The surface covered by this binder was mostly helical, with a short loop carrying a glutamate and two serines. The helices presented valines, an alanine and a phenylalanine among charged side chains. This surface belonged to a bacteriocin immunity protein from Streptococcus, and the binder was an antibody Fv.

Target sequence: MSGLNWFSGGNERQQQASLLIKDLVADLKQSGGKEPLQKVLLSFDEELKRGESSIPFILSRMTVAVSTVLKEHQITLSAKESDQLDDLYALLQIRYGY

Starting design: VH: QVQLQESGAELVRPGASVKLSCKASGYTSTSYEMNWVKQRPGQGLEWIGNILIVIDVTNYNQKFKDKATLTVDKSSNTAYIQLSSPTSEDSAVYYCTRDYKNSLYWGQGTTLTVSA VL: DIQLTQSPALMSASPGEKVTMTCSASSSVNNVYWYQQKPRSSPKPWIYLTPNLSSGVPARFSGSGSGTSYSLTISSMEAEDAATYYCQQVVSPPLTFGGGTKLELK

Backbone model:
Amino acid sequence: MSGLNWFSGGNERQQQASLLIKDLVADLKQSGGKEPLQKVLLSFDEELKRGESSIPFILSRMTVAVSTVLKEHQITLSAKESDQLDDLYALLQIRYGY
Amino acid sequence: QVQLQESGAELVRPGASVKLSCKASGYTSTSYEMNWVKQRPGQGLEWIGNILIVIDVTNYNQKFKDKATLTVDKSSNTAYIQLSSPTSEDSAVYYCTRDYKNSLYWGQGTTLTVSA
Amino acid sequence: DIQLTQSPALMSASPGEKVTMTCSASSSVNNVYWYQQKPRSSPKPWIYLTPNLSSGVPARFSGSGSGTSYSLTISSMEAEDAATYYCQQVVSPPLTFGGGTKLELK
């Protein structure tokens, strides 16, 4: 199953988002030439870890920022990197009332 | 706590480039976007674009791509919008906004008047 | 571009009346934001990510909806609620606003 589409709470969603970002950044470093995307992802991970805003608020802004960076810097993701990004975006589709 | 202080009202002649500023205080983070919004008198809100502070990359509304240039000076925590070749259509209030703690904080707005 | 259509453009309500206004998106947006604007003032954050009230917003306000259809509701109109309300989508640039609903005190 691609991505994690269910959660038990907000802490688990933040931890999953941070783990997905860490793994994606590691792969981006290996493929090279993708430093602007690494910086964007890490800045949003920092915001996730601060815990001052809801996860959907942070991730929805991140999807726009990533799309902008990919277009502006003409970055092409590998199939694995694209799947990792899709998994990260899937966290937005899960809503928990709290 | 977070405050956005925009520059004062401007009166310019057509064609005279103008640059408006928005200084953020109370919190400095590289993960946020600064947005700019236009509102002509008696009209609704138009999103001009934003700038992604961490890498200095912009999204423009296509309507404004040849009109507006968004920049940021990280050392002074100040965002700018420059309007090229202003016309009377550019007379409006210009707002800056930023995302912080689940809220969108709005500057007080800068009134630009483009005269003949 | 995603268009947001707010309805009605203009409405009136007496104190104590329930008020509902809508924001329809041309494609799915997951959530919307709402802003309150009074004459000669900056817009104020009012509702974020559909149901969440911004700080200081009275509990008589609520937001609901999903996909392409969203609404802002005031359970009991108060005089200070007279204002123009705008919705915004933040999923796809340009991050468009609706045309606004002007709410007047009757």

All structures and outcomes described here were computed, and none was measured in an experiment. Antibody residues are labelled VH or VL and numbered sequentially along each chain. Each candidate was made from the best design so far and compared with it.

## Candidate 1: VH Ser31

The first substitution was tyrosine in place of VH Ser31: predicted binding worsened greatly. In CDR-H1, the serine had rested against target Ser43 and formed a hydrogen bond with target Glu47. The tyrosine variant could not be placed reliably on the target, so its contacts were unknown. A large ring may simply not have fitted where a small hydroxyl group had. The starting design was retained.

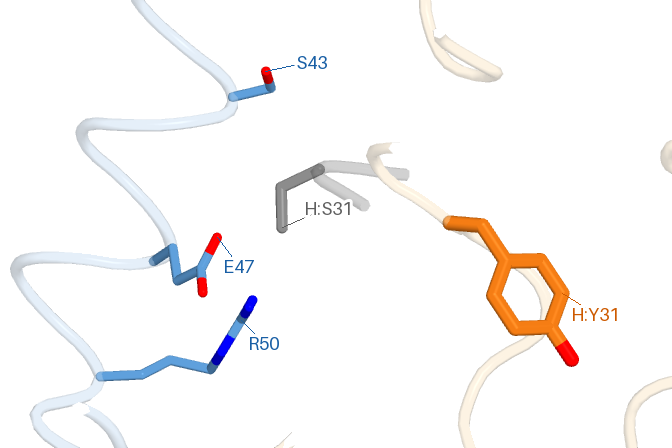
Tyrosine (orange) in place of VH Ser31 (gray), laid onto the earlier design's pose, with target Ser43, Glu47 and Arg50 in blue. In every panel, a dashed line is a polar contact in that particular model; the text follows the consensus of the predictions, so the two can differ.

## Candidate 2: VH Val57

Against the best design so far, the variant with tryptophan in place of VH Val57 was predicted to bind much more weakly. This CDR-H2 valine had lain against target Glu72. No trustworthy arrangement of the complex emerged with tryptophan, which left crowding by the bulky indole as only a plausible explanation. The valine stayed.

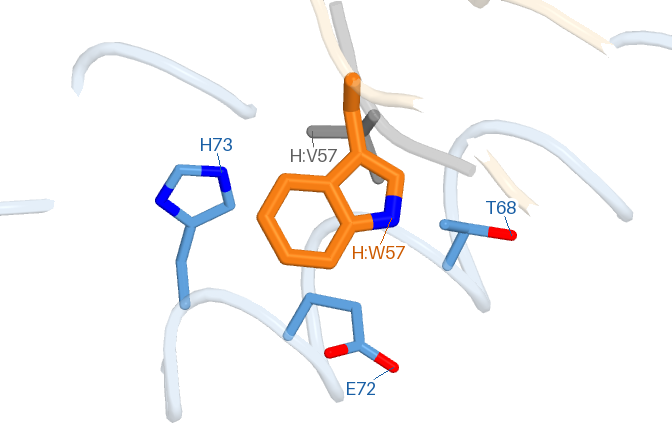
Tryptophan in place of VH Val57, with target Thr68, Glu72 and His73.

## Candidate 3: VH Ile55 and VL Tyr33

Leucine in place of VH Ile55, together with asparagine in place of VL Tyr33, gave a severe predicted impairment. The CDR-H2 isoleucine had contacted target Lys39, Val40 and Val69, while the CDR-L1 tyrosine had met target Phe57. The new complex was too uncertain for its contacts to be read. Altered branching, loss of the aromatic ring or both could have been responsible, and neither substitution was kept.

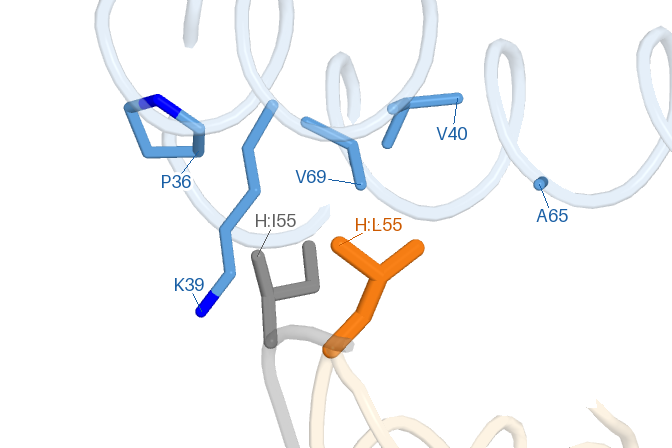
Leucine in place of VH Ile55, with target Pro36, Lys39, Val40, Ala65 and Val69.

## Candidate 4: VH Leu52 and VL Val91

For the variant with isoleucine in place of VH Leu52 and threonine in place of VL Val91, computed affinity improved. In CDR-H2, leucine had contacted target Ala65, and isoleucine reached target Thr68 as well. In CDR-L3, valine and threonine alike only grazed target Val64. Elsewhere, VH Lys101 and VH Asn102 lost their backbone hydrogen bonds to target Ser53.

Isoleucine branches closer to the backbone than leucine, which may have fitted the target helix better, but the two substitutions were not tested apart and neither could be credited alone. Both were carried forward in the new best design so far.

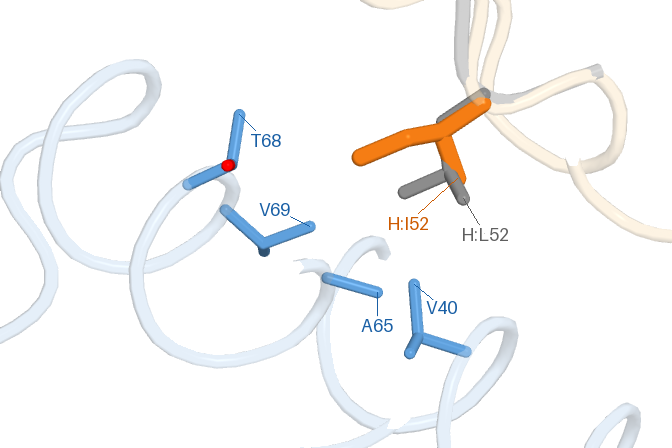
Isoleucine in place of VH Leu52, with target Val40, Ala65, Thr68 and Val69.

## Candidate 5: VH Asp99

Here the substitution was leucine in place of VH Asp99: modelled binding worsened. This CDR-H3 aspartate had sat against target Phe57 and Arg61 and formed a salt bridge with the arginine. Leucine touched both residues but could not pair with the charge. A branched hydrocarbon apparently offered too little in exchange for the salt bridge, and it was set aside.

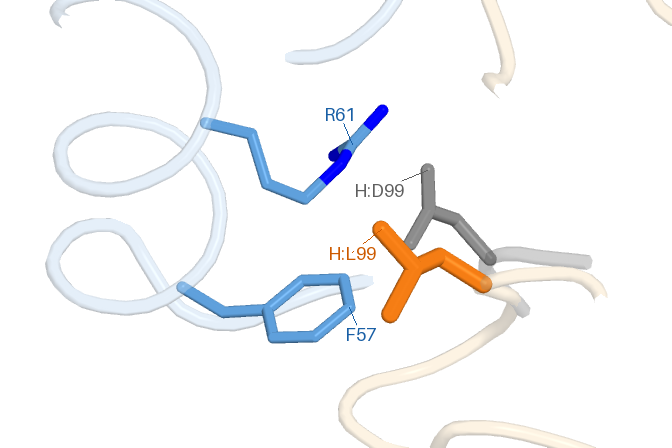
Leucine in place of VH Asp99, with target Phe57 and Arg61.

## Candidate 6: VH Lys101

Compared with the best design so far, the variant with valine in place of VH Lys101 was expected to bind more weakly. The CDR-H3 lysine had only brushed target Glu52 and Ser53, whereas valine settled against the glutamate. Closer contact need not be favorable: a positive charge can attract a carboxylate from a distance, while a nonpolar neighbor can cut it off from water. Either effect may have mattered, and lysine was kept.

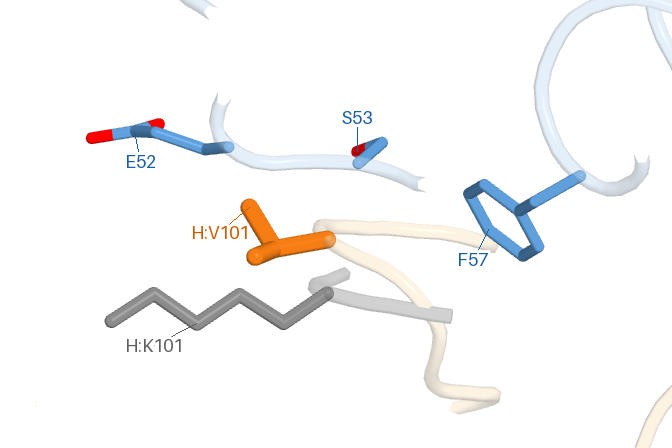
Valine in place of VH Lys101, with target Glu52, Ser53 and Phe57.

## Candidate 7: VH Lys101

Leucine in place of VH Lys101 brought a predicted impairment. Like valine, it replaced the lysine's glancing contacts with a closer one to target Glu52, and it too was dropped. Two nonpolar side chains of different shape had now fared alike, which suggested that charge or polarity counted for more than shape beside this acidic residue.

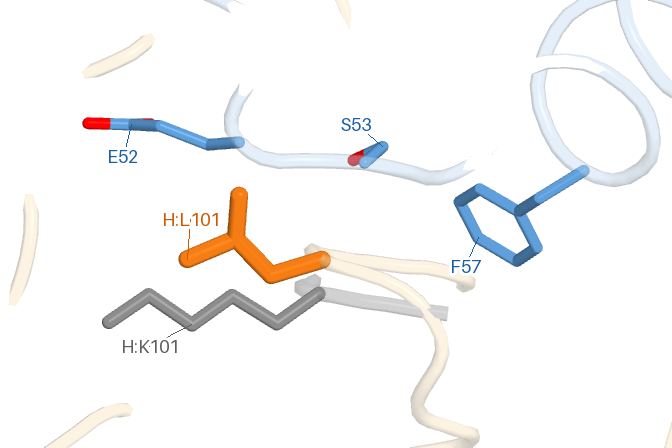
Leucine in place of VH Lys101, with target Glu52, Ser53 and Phe57.

## Candidate 8: VH Asp99

For the variant with glutamate in place of VH Asp99, predicted affinity held about steady. Glutamate preserved the contacts with target Phe57 and Arg61, including the salt bridge, and VH Lys101 regained its backbone hydrogen bond to target Ser53. The site seemed to tolerate an acid one methylene longer without profiting from it. Candidate 4 remained the best design so far.

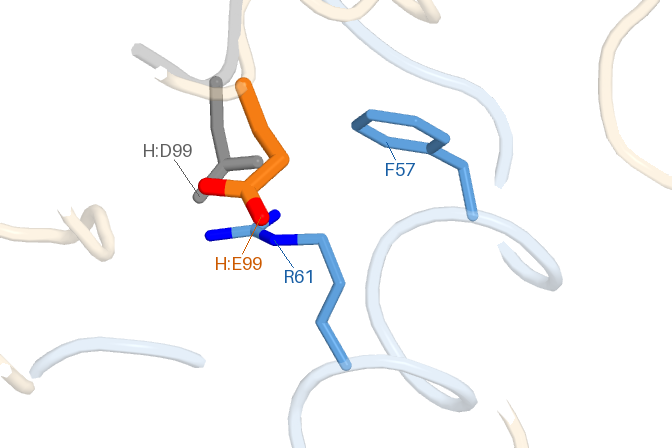
Glutamate in place of VH Asp99, with target Phe57 and Arg61.

## Candidate 9: VH Asn102

This candidate carried isoleucine in place of VH Asn102: computed binding worsened sharply. From CDR-H3, the asparagine had leaned on target Ser53 and hydrogen bonded to both the backbone and the side chain of target Ser54. Isoleucine still touched target Ser54, but its side chain can neither donate nor accept a hydrogen bond. VH Val54 also lost contact with target Val40. The polar loop probably needed a polar partner, and asparagine stayed.

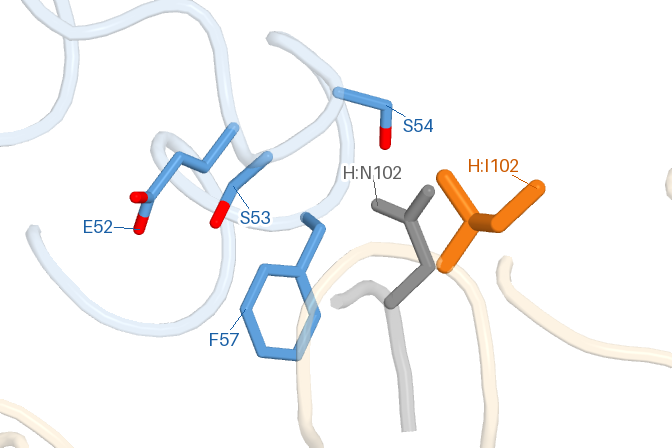
Isoleucine in place of VH Asn102, with target Glu52, Ser53, Ser54 and Phe57.

## Candidate 10: VL Leu49

Set beside the best design so far, the variant with isoleucine in place of VL Leu49 was predicted to bind less tightly. At this CDR-L2 position, both isomers contacted target Pro56 and Phe57, so the local contacts did not explain the result. Across the interface, VH Val54 drew away from target Val40, perhaps reflecting a small shift in how the Fv sat. Leucine was retained.

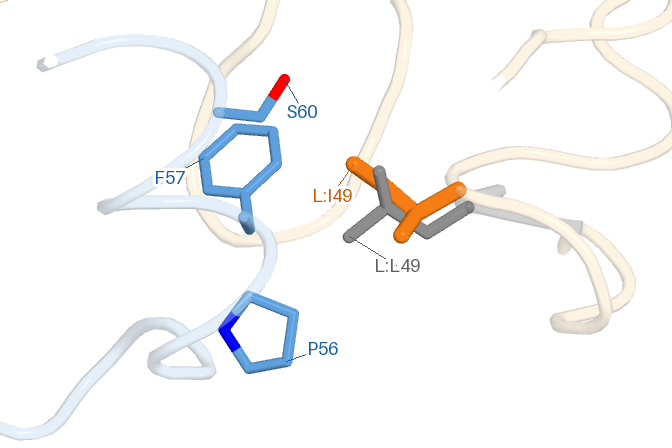
Isoleucine in place of VL Leu49, with target Pro56, Phe57 and Ser60.

## Candidate 11: VH Val54

Serine in place of VH Val54 impaired modelled binding. The CDR-H2 valine had covered target Val40 and Ser43, and serine exchanged those contacts for a hydrogen bond to target Ser43. VH Ile52 lost target Thr68, and VH Ile55 lost target Pro36 and Val69. In return, VH Val57 reached target Thr68, and VH Lys101 made a backbone hydrogen bond to target Ser53. These gains apparently did not repay the loss of nonpolar packing, and the substitution was not kept.

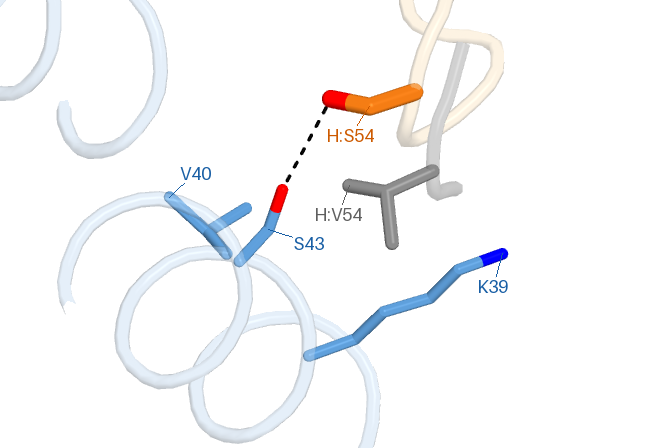
Serine in place of VH Val54, with target Lys39, Val40 and Ser43.

## Candidate 12: VH Tyr32 and VH Asn102

With lysine in place of VH Tyr32 and aspartate in place of VH Asn102, expected affinity declined. The CDR-H1 tyrosine had lain against target Glu47 and Arg61. Lysine formed a salt bridge with the glutamate but also brought its positive charge close to the arginine. In CDR-H3, aspartate kept the hydrogen bonds to target Ser54 and the contact with target Ser53, and added packing against target Ser54 and Phe57.

Repulsion from the arginine may have outweighed these gains, although a cost from the new aspartate could not be excluded. Neither substitution went forward.

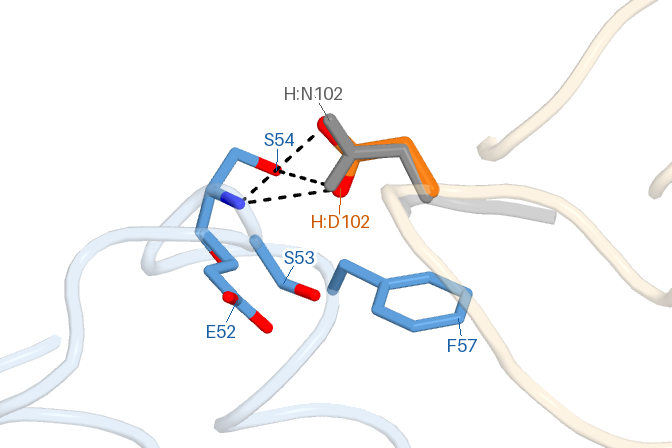
Aspartate in place of VH Asn102, with target Glu52, Ser53, Ser54 and Phe57.

## Candidate 13: VH Ile52

The substitution here was valine in place of VH Ile52: predicted binding became much worse. Valine still contacted target Ala65 and Thr68, though VH Val54 no longer met target Ser43. So modest a change in contacts did not account for the size of the effect. The extra carbon of isoleucine may have filled space that helped to seat CDR-H2, and isoleucine was kept.

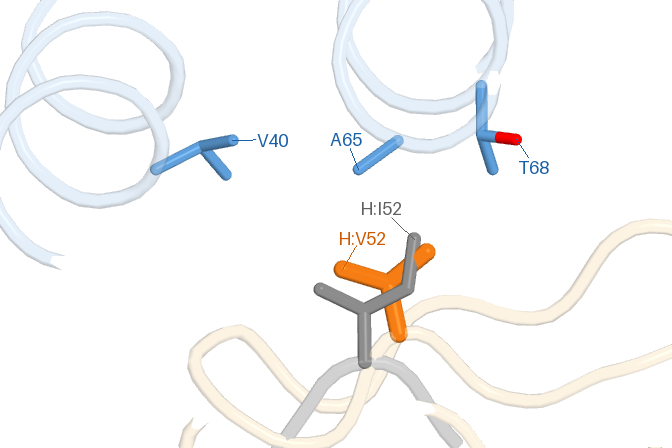
Valine in place of VH Ile52, with target Val40, Ala65 and Thr68.

## Candidate 14: VH Ile55

Relative to the best design so far, the variant with valine in place of VH Ile55 was computed to bind more tightly. Isoleucine had touched target Pro36, Lys39, Val40 and Val69, and valine kept all but target Val69. A lost contact did not by itself explain a gain, though the shorter side chain may have let the loop settle with less strain. The same exchange had thus gone opposite ways at VH positions 52 and 55. This candidate became the best design so far.

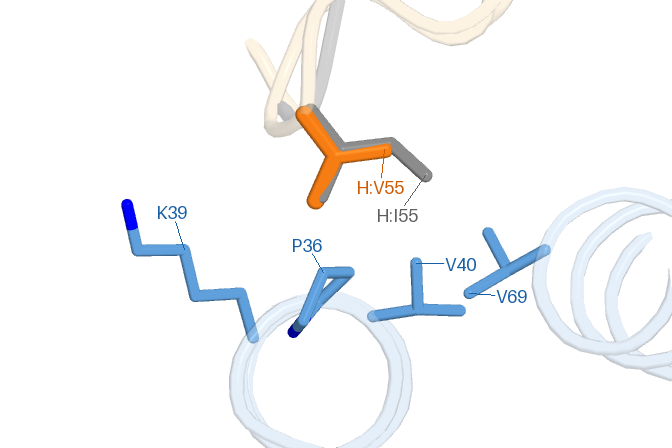
Valine in place of VH Ile55, with target Pro36, Lys39, Val40 and Val69.

## Candidate 15: VH Asp99

Proline in place of VH Asp99 gave a predicted improvement. In the model of candidate 14, the aspartate had touched target Phe57 and Arg61 but no longer formed a salt bridge, and proline kept both contacts. Elsewhere, VH Tyr27 gained packing and a hydrogen bond with target Arg50, and VH Val54 reached target Lys39. VH Tyr32 lost its hydrogen bond to target Glu47 and its packing against target Glu47 and Arg61.

Since leucine had fared worse here, albeit in an earlier design, nonpolar character alone seemed an unlikely explanation. Proline restricts the backbone and may have held CDR-H3 in a favorable shape, with no salt bridge left to sacrifice. The substitution was carried forward.

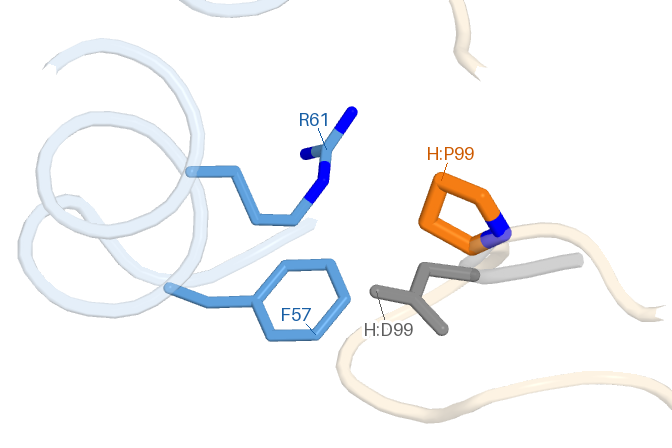
Proline in place of VH Asp99, with target Phe57 and Arg61.

## The resulting design

Candidate 15 was the best design overall and was predicted to bind far better than the starting design. It carried isoleucine in place of VH Leu52, valine in place of VH Ile55, proline in place of VH Asp99 and threonine in place of VL Val91. Its interface was modelled with confidence.

Final design: VH: QVQLQESGAELVRPGASVKLSCKASGYTSTSYEMNWVKQRPGQGLEWIGNIIIVVDVTNYNQKFKDKATLTVDKSSNTAYIQLSSPTSEDSAVYYCTRPYKNSLYWGQGTTLTVSA VL: DIQLTQSPALMSASPGEKVTMTCSASSSVNNVYWYQQKPRSSPKPWIYLTPNLSSGVPARFSGSGSGTSYSLTISSMEAEDAATYYCQQVTSPPLTFGGGTKLELK

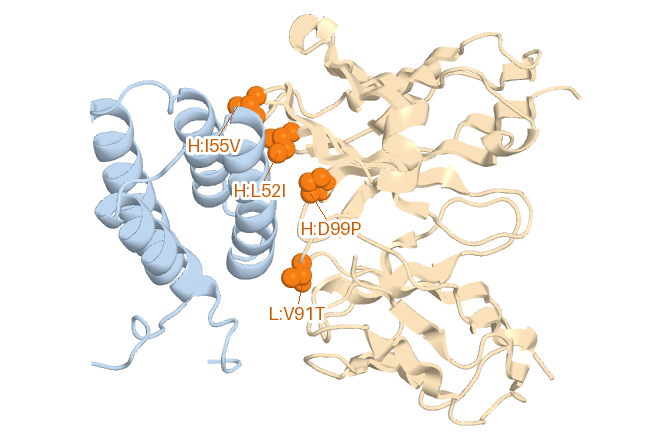
The whole final complex, with the target in pale blue, the binder in pale orange and the side chains that differ from the start as orange spheres.

## What the predictions favored

Against the target's helices, the predictions favored closely sized aliphatic side chains in CDR-H2: VH Ile52 on target Ala65 and Thr68, VH Val54 and VH Val55 around target Lys39 and Val40, and VH Val57 on target Glu72. At the target's loop they favored polar partners, with VH Lys101 beside target Glu52 and VH Asn102 hydrogen bonded to target Ser54. At VH position 99, facing target Phe57 and Arg61, proline did best, and either acid was preferred to leucine.

Other contacts completed the interface, though they were not tested individually. VH Glu33 paired with target Arg61, VH Asn59 and VH Tyr27 hydrogen bonded to target Thr68 and Arg50 respectively, VL Tyr33 met target Phe57, and VL Pro93 covered target Val64.

The predictions argued against large aromatic residues at VH positions 31 and 57, nonpolar residues at VH positions 101 and 102, serine at VH position 54 and, less certainly, a positive charge near target Arg61. Even conservative substitutions called for care: valine was strongly disfavored at VH position 52, and VL position 49, against target Pro56 and Phe57, was better served by leucine than by isoleucine.